# Fitting a helical minibinder to a Streptomyces DUF5133 protein

A surface that mixes hydrophobic and charged side chains poses a chemical problem: a binder has to cover the greasy parts without stripping water from polar groups and leaving them unpaired. This largely helical site, on a DUF5133 domain-containing protein from Streptomyces, presented such a mixture.

Target sequence: MLTPSPDVMRTLLARYNELQLRHSQDSDYELQRSLEDVTYTLCVSTGTRTVHDALLAADSILRKAASEEEAAAGIPVQRMTGARPAIPKPRTL

Starting binder, 83 residues: SIVRMALKELRKALKQIRKDVKEAKSVADLERVLQMATEAIELAIATLNAATKEDDKREAQSILVQLLSIYERLVRTIFLMNN

In silico complex, binder last:
Amino acid sequence: MLTPSPDVMRTLLARYNELQLRHSQDSDYELQRSLEDVTYTLCVSTGTRTVHDALLAADSILRKAASEEEAAAGIPVQRMTGARPAIPKPRTL
Amino acid sequence: SIVRMALKELRKALKQIRKDVKEAKSVADLERVLQMATEAIELAIATLNAATKEDDKREAQSILVQLLSIYERLVRTIFLMNN
Repeated sequence: MLTPSPDVMRTLLARYNELQLRHSQDSDYELQRSLEDVTYTLCVSTGTRTVHDALLAADSILRKAASEEEAAAGIPVQRMTGARPAIPKPRTL
Repeated sequence: SIVRMALKELRKALKQIRKDVKEAKSVADLERVLQMATEAIELAIATLNAATKEDDKREAQSILVQLLSIYERLVRTIFLMNN
């Protein structure tokens, strides 16, 4: 299974967010199918079973790719800089 | 302009990718087309970011959405063929 490039992964995430928003506003059959397709793609690409886990895994993949790109360019890797901005906890559902 | 030339390249790539998907006979063929789609998506992103005219932005976005749909189907097909 091919892991998408960082640019493609970011674009898939943006597409998911856009489709989720549009679906919540005006759900129709094509939007539901598109949302299912991008969700499936994210899960397969990250080896996860839920979109929630796929989003977390994709974020981890993108952070790792950024660190490796900086190392390959000879830029020192700053683990403190790559560490977590505070992320609000999602509400329970 | 550079944006208009990129849009011409994207239109040609989209047409070729659709053709290659239909003619693909193996996982290797599909993986090659997936790589073509990846490169086209990256060009579409760059084109969308560079465009200043609304019509150009709209076209770049439209092509990007179509490429993403093809990309998603390729991923599913390749995954099913390998599993």

All structures and binding effects described here were inferred by computation, and none was measured.

The starting binder, the first lead, set its helix 2 against target L2, S5, V8 and T11, while helix 3 stretched from target T11 and R15 to Y40 and V44. Each variant was made from the current lead, the best design up to that point. Residues below belong to the binder unless marked as the target's.

## The far end of helix 3

Against the current lead, V75E+F79L was predicted to lose heavily on binding. V75 had rested on target T41 and V44, and F79 on target V44, but the variant could not be placed reliably. Putting a carboxylate into a largely nonpolar contact was a plausible cause, although the pairing left the share of F79L unknown.

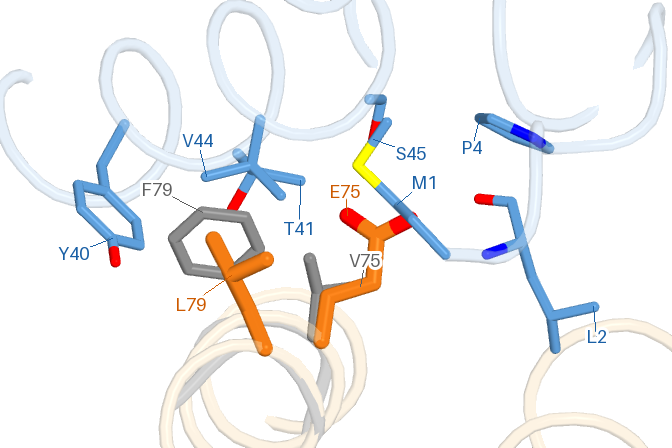
V75E+F79L overlaid on the earlier design's pose near target Y40, T41 and V44, with old side chains gray, new ones orange and target residues blue. The close-ups each come from a single predicted structure, whose polar contacts are dashed; the discussion ignores those that don't recur across predictions.

With F79H, recognition of the target was predicted to improve. Histidine kept the contact with target V44 and also lay against target Y40, hydrogen-bonding to it. A ring with polar nitrogens probably suited a neighboring tyrosine, which offers both a flat face and a hydroxyl. This variant became the current lead.

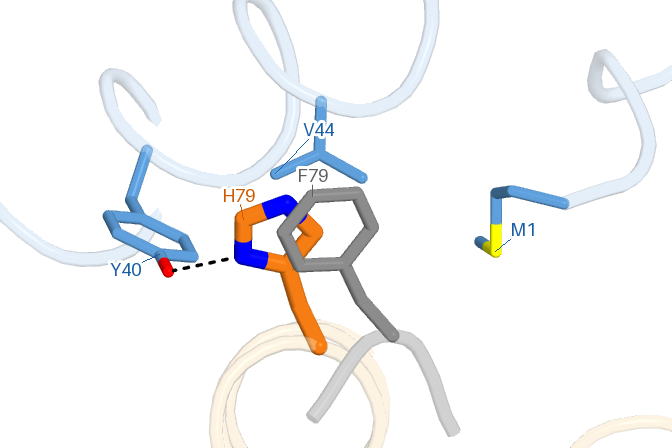
F79H beside target M1, Y40 and V44.

L34Q+R76P came next, and modelled binding dropped sharply. Position 34, on helix 2, only grazed the target's N-terminus before and after, and proline retained arginine's contact with target Y40. The contacts therefore explained little. Proline lacks the backbone NH that a helix needs and may have strained helix 3, but its effect was not isolated.

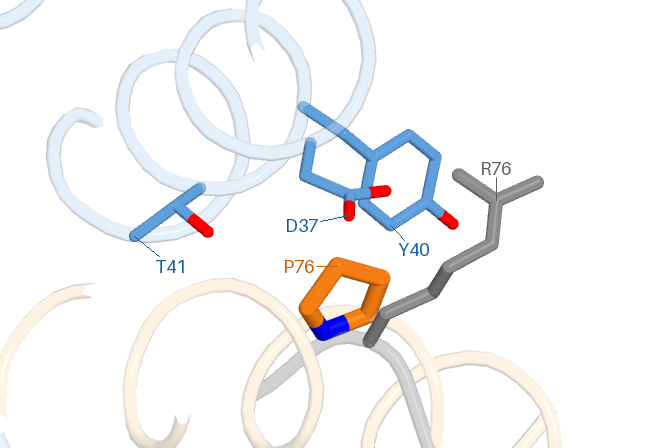
R76P beside target D37, Y40 and T41.

## The middle of helix 3

Set against the current lead, E72I was predicted to lose on binding. Glutamate had touched target D37, V38 and T41 while forming a salt bridge with target R15. Isoleucine kept the first group and reached target L12, but gave up the bridge. The added hydrophobic contact apparently did not repay the lost charge pair.

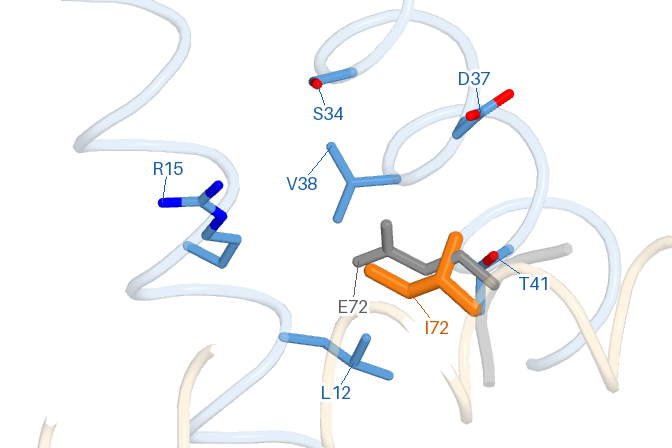
E72I among target L12, R15, D37, V38 and T41.

With E72K+H79W, recognition was expected to deteriorate greatly, and no dependable bound arrangement emerged. Lysine put a positive charge where target R15 had found a negative partner, while tryptophan enlarged the ring that had bonded to target Y40. Either mutation could have been responsible.

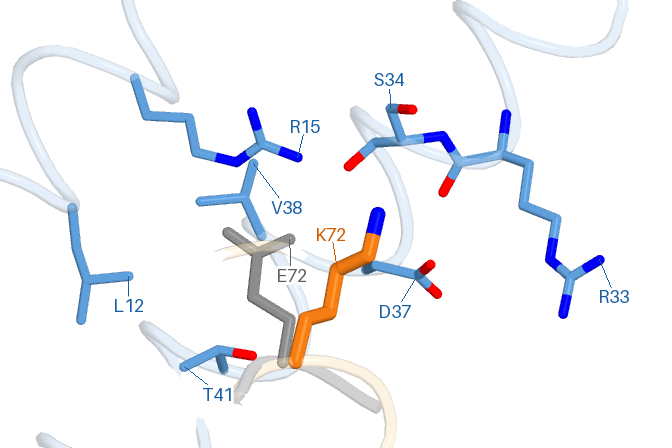
E72K overlaid on the earlier design's pose near target R15, D37, V38 and T41.

When V65D+E72T was tried, computed binding rose. V65 had only brushed target R15, whereas D65 formed a salt bridge with it. T72 let go of that arginine, stayed against target D37, V38 and T41, and made a backbone hydrogen bond to the last of these.

The pair seemed to divide glutamate's work, with one residue supplying charge and the other fit, though neither could be credited alone. Both mutations joined F79H in the current lead.

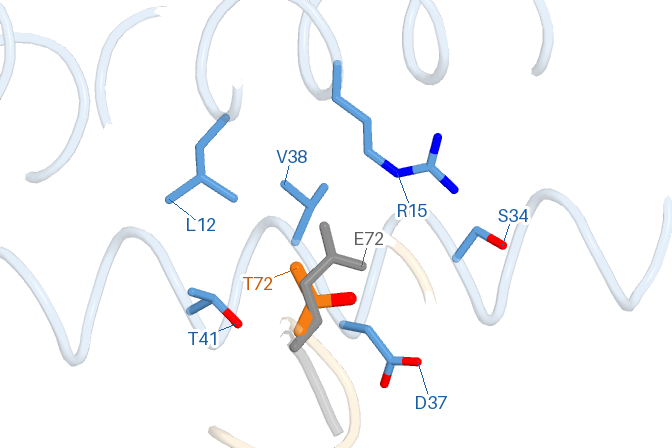
E72T among target R15, D37, V38 and T41.

Compared with this new lead, T72P was predicted to lose on binding. The backbone hydrogen bond to target T41 survived, but packing against that residue disappeared, and V75 lost target V44. Proline may have distorted the helix enough to loosen the next turn.

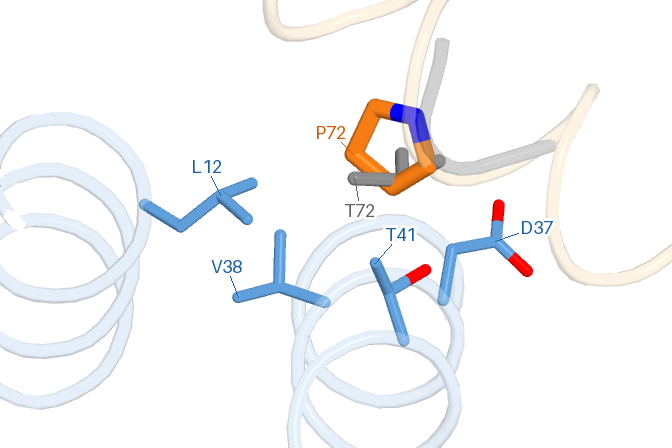
T72P near target D37, V38 and T41.

With T72S, recognition was predicted to deteriorate severely. Serine still touched target D37 and hydrogen-bonded to target T41, but no longer fitted snugly against target V38 or T41. Because serine is threonine minus a methyl group, the result suggested that this methyl filled space that a hydrogen bond could not make up for.

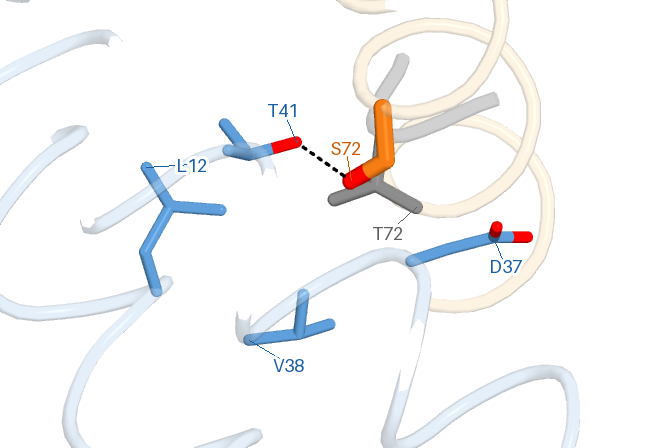
T72S near target D37, V38 and T41.

R76H was tried, and modelled binding held steady. A hydrogen bond to target D37 replaced the salt bridge, while contact with target Y40 persisted. A polar partner evidently served about as well as a charged one here. The lead kept R76, since ties were not carried forward.

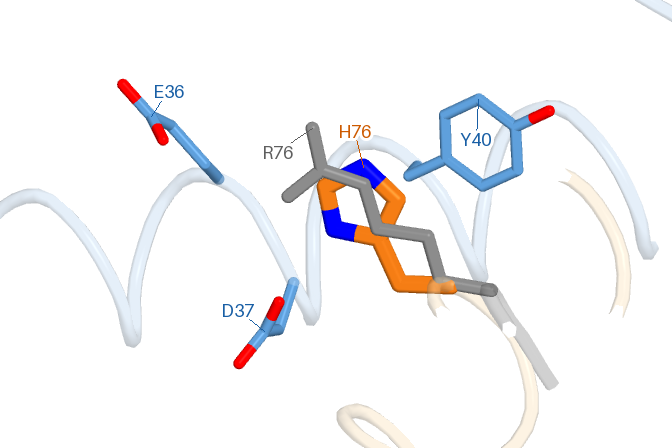
R76H beside target E36, D37 and Y40.

## Helix 2 and the target's N-terminal stretch

Against the current lead, T38Y was predicted to win on binding. In that lead, threonine made no lasting contact with the target. Tyrosine reached target P4 and V8 and hydrogen-bonded to the backbone of target S5, while I41 also gained contact with target V8. The longer side chain plausibly spanned a gap, offering its ring to nonpolar neighbors and its hydroxyl to the main chain. Y38 was carried forward.

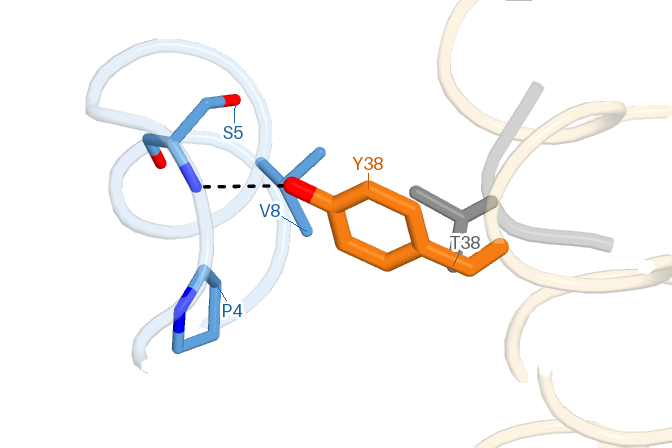
T38Y beside target P4, S5 and V8.

With E42W+R73M, recognition was expected to deteriorate. E42 had hydrogen-bonded to target S5 and leaned on target V8, both of which tryptophan merely skimmed. On helix 3, methionine gave up the salt bridge from R73 to target D37. Removing like charges near target D7 and R33 apparently did not offset these combined losses.

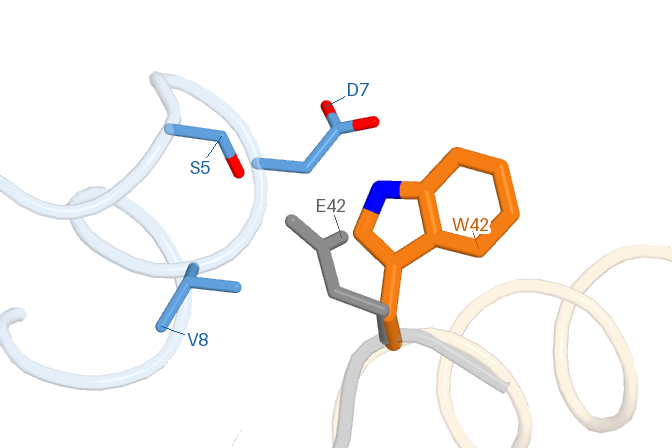
E42W beside target S5, D7 and V8.

## Along the face of helix 3

Relative to the current lead, L64V+L80Y was expected to tie on binding. The shorter valine nearly lost touch with target T11, and tyrosine did not maintain leucine's contact with target Y40. Other contacts shifted both ways, with L68 gaining target L12 and T72 losing its backbone hydrogen bond, so the effects may have cancelled.

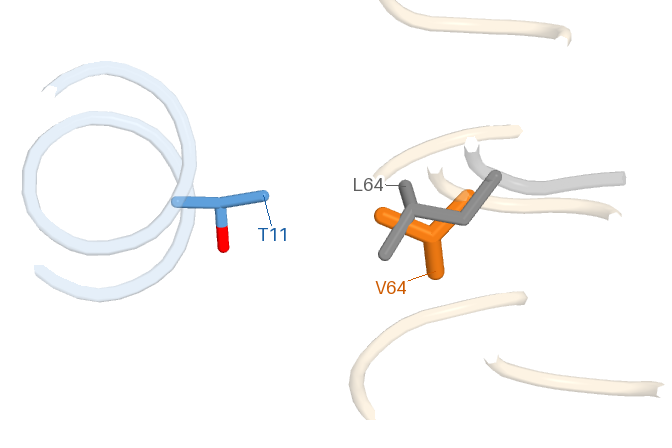
L64V beside target T11.

With S69T, recognition was predicted to continue essentially unaltered. Threonine hydrogen-bonded to target R15, which serine had scarcely reached. Such a bond often just replaces one to water, which might explain the lack of benefit.

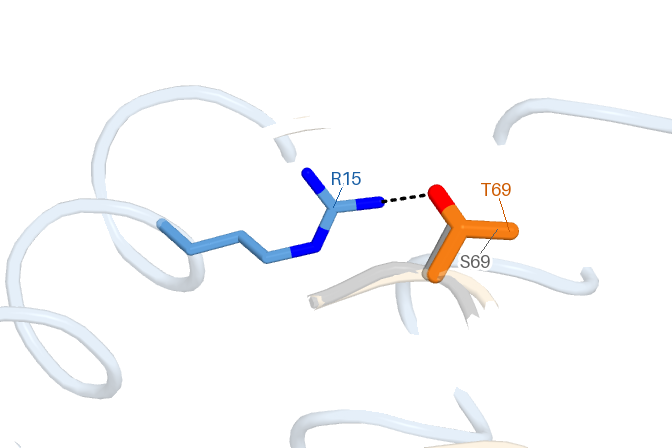
S69T beside target R15.

R73E was tried, and computed binding stayed about level. The reversal removed a salt bridge to target D37 but also took a positive charge away from target R33. Between oppositely charged neighbors, neither sign seemed to have an advantage. This tolerance hinted, without proof, that E42W had been the costlier half of E42W+R73M.

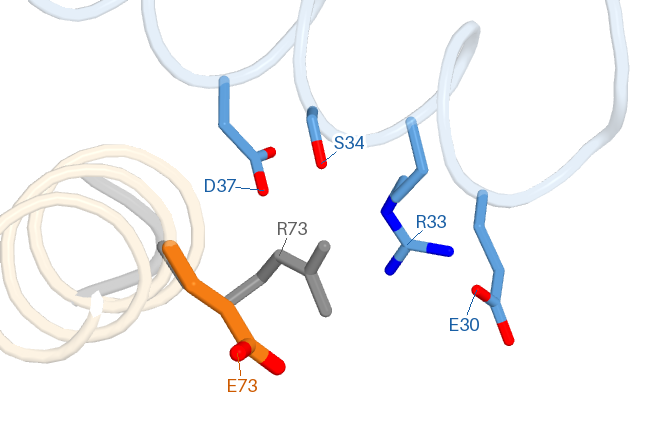
R73E near target E30, R33, S34 and D37.

Against the current lead, T72H was predicted to lose on binding. Histidine still met target D37, V38 and T41 and hydrogen-bonded to the last. Farther away, however, E42 lost target V8 and L64 lost target T11. The larger ring may have been accommodated only by shifting the binder, so a good local fit could hide a cost elsewhere.

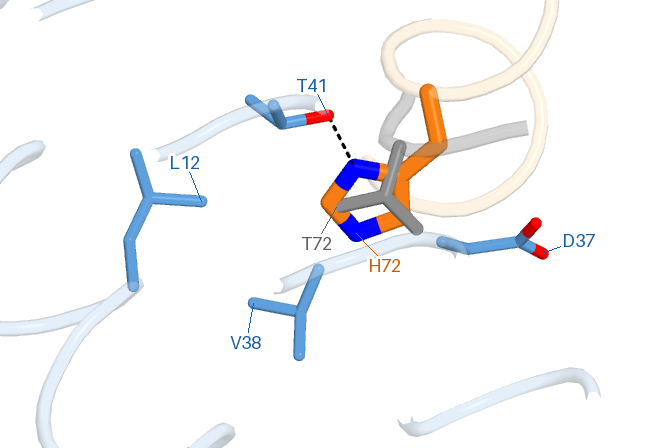
T72H among target L12, D37, V38 and T41.

## Leucines facing target M1 and Y40

With L34V, recognition was expected to remain much the same. Leucine had rested on target M1, whereas valine found no consistent partner. Chain termini are often mobile, so that contact may have been worth little.

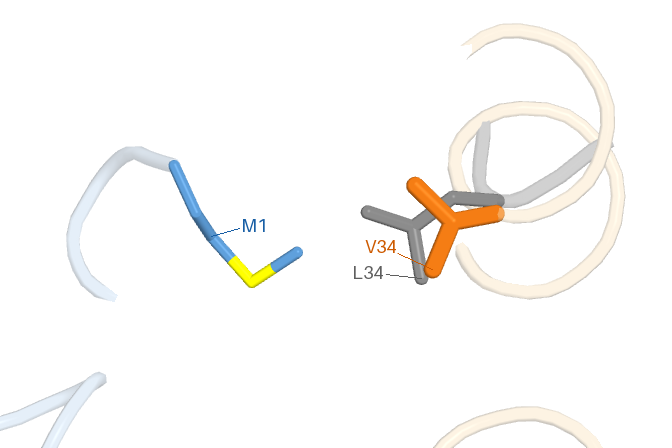
L34V near target M1.

When L80A was tried, modelled binding again held steady. Alanine lost leucine's contact with target Y40, while Y71 settled against target T41 and R76 against target D37. Together with the earlier variant containing L80Y, this suggested that the leucine was dispensable.

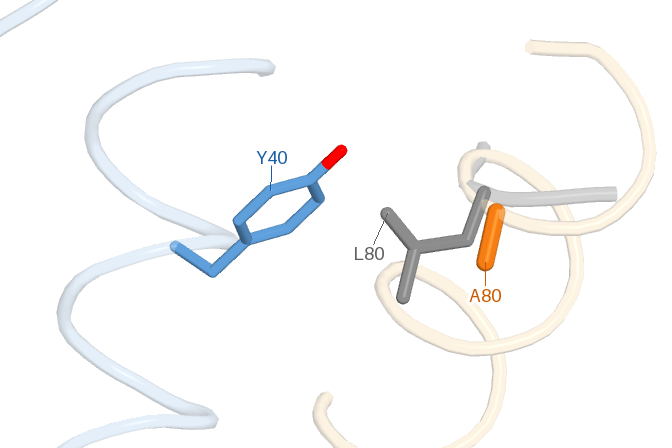
L80A near target Y40.

## The whole interface

The best design overall carried T38Y+V65D+E72T+F79H. It was predicted to bind far better than the start, and its interface was modelled with confidence.

Final sequence: SIVRMALKELRKALKQIRKDVKEAKSVADLERVLQMAYEAIELAIATLNAATKEDDKREAQSILDQLLSIYTRLVRTIHLMNN

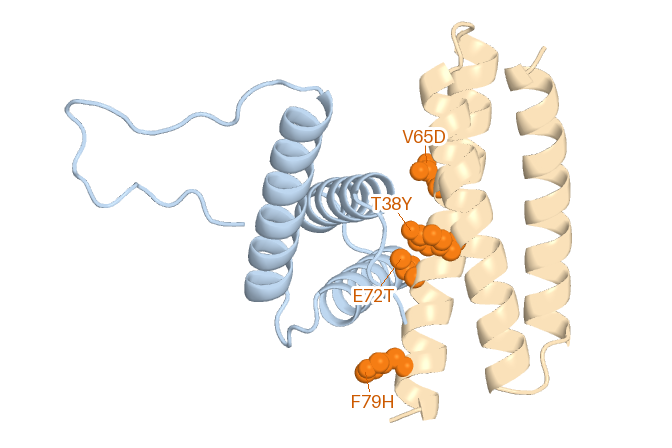
The final complex, with the target pale blue, the binder pale orange and the side chains that differ from the start as orange spheres.

The predictions favored a hydrophobic strip bordered by side chains that could both pack and hydrogen-bond. I41, I45 and L68 covered the area around target V8 and T11, though none was mutated, and V75 covered target T41 and V44. Tyrosine was favored at 38, reaching the backbone of target S5, and histidine at 79, pairing with target Y40. Keeping E42 beside target S5 also appeared useful.

Position 72 was particularly selective, and seemed to need a compact polar side chain with enough carbon to meet target V38 and T41. Threonine supplied that, arriving together with D65 as a partner for target R15. That salt bridge was not among the final model's contacts, so its importance remained uncertain. Positions 34, 64, 69, 73 and 80 each tolerated some change, and 76 accepted histidine in place of arginine.

The predictions argued against proline within helix 3, against shrinking T72 to serine or enlarging it to histidine, and against trading the acidic partner of target R15 for a hydrocarbon. On the weaker evidence of paired mutations, they also disfavored an acid at 75, lysine at 72, and tryptophan at 42 or 79.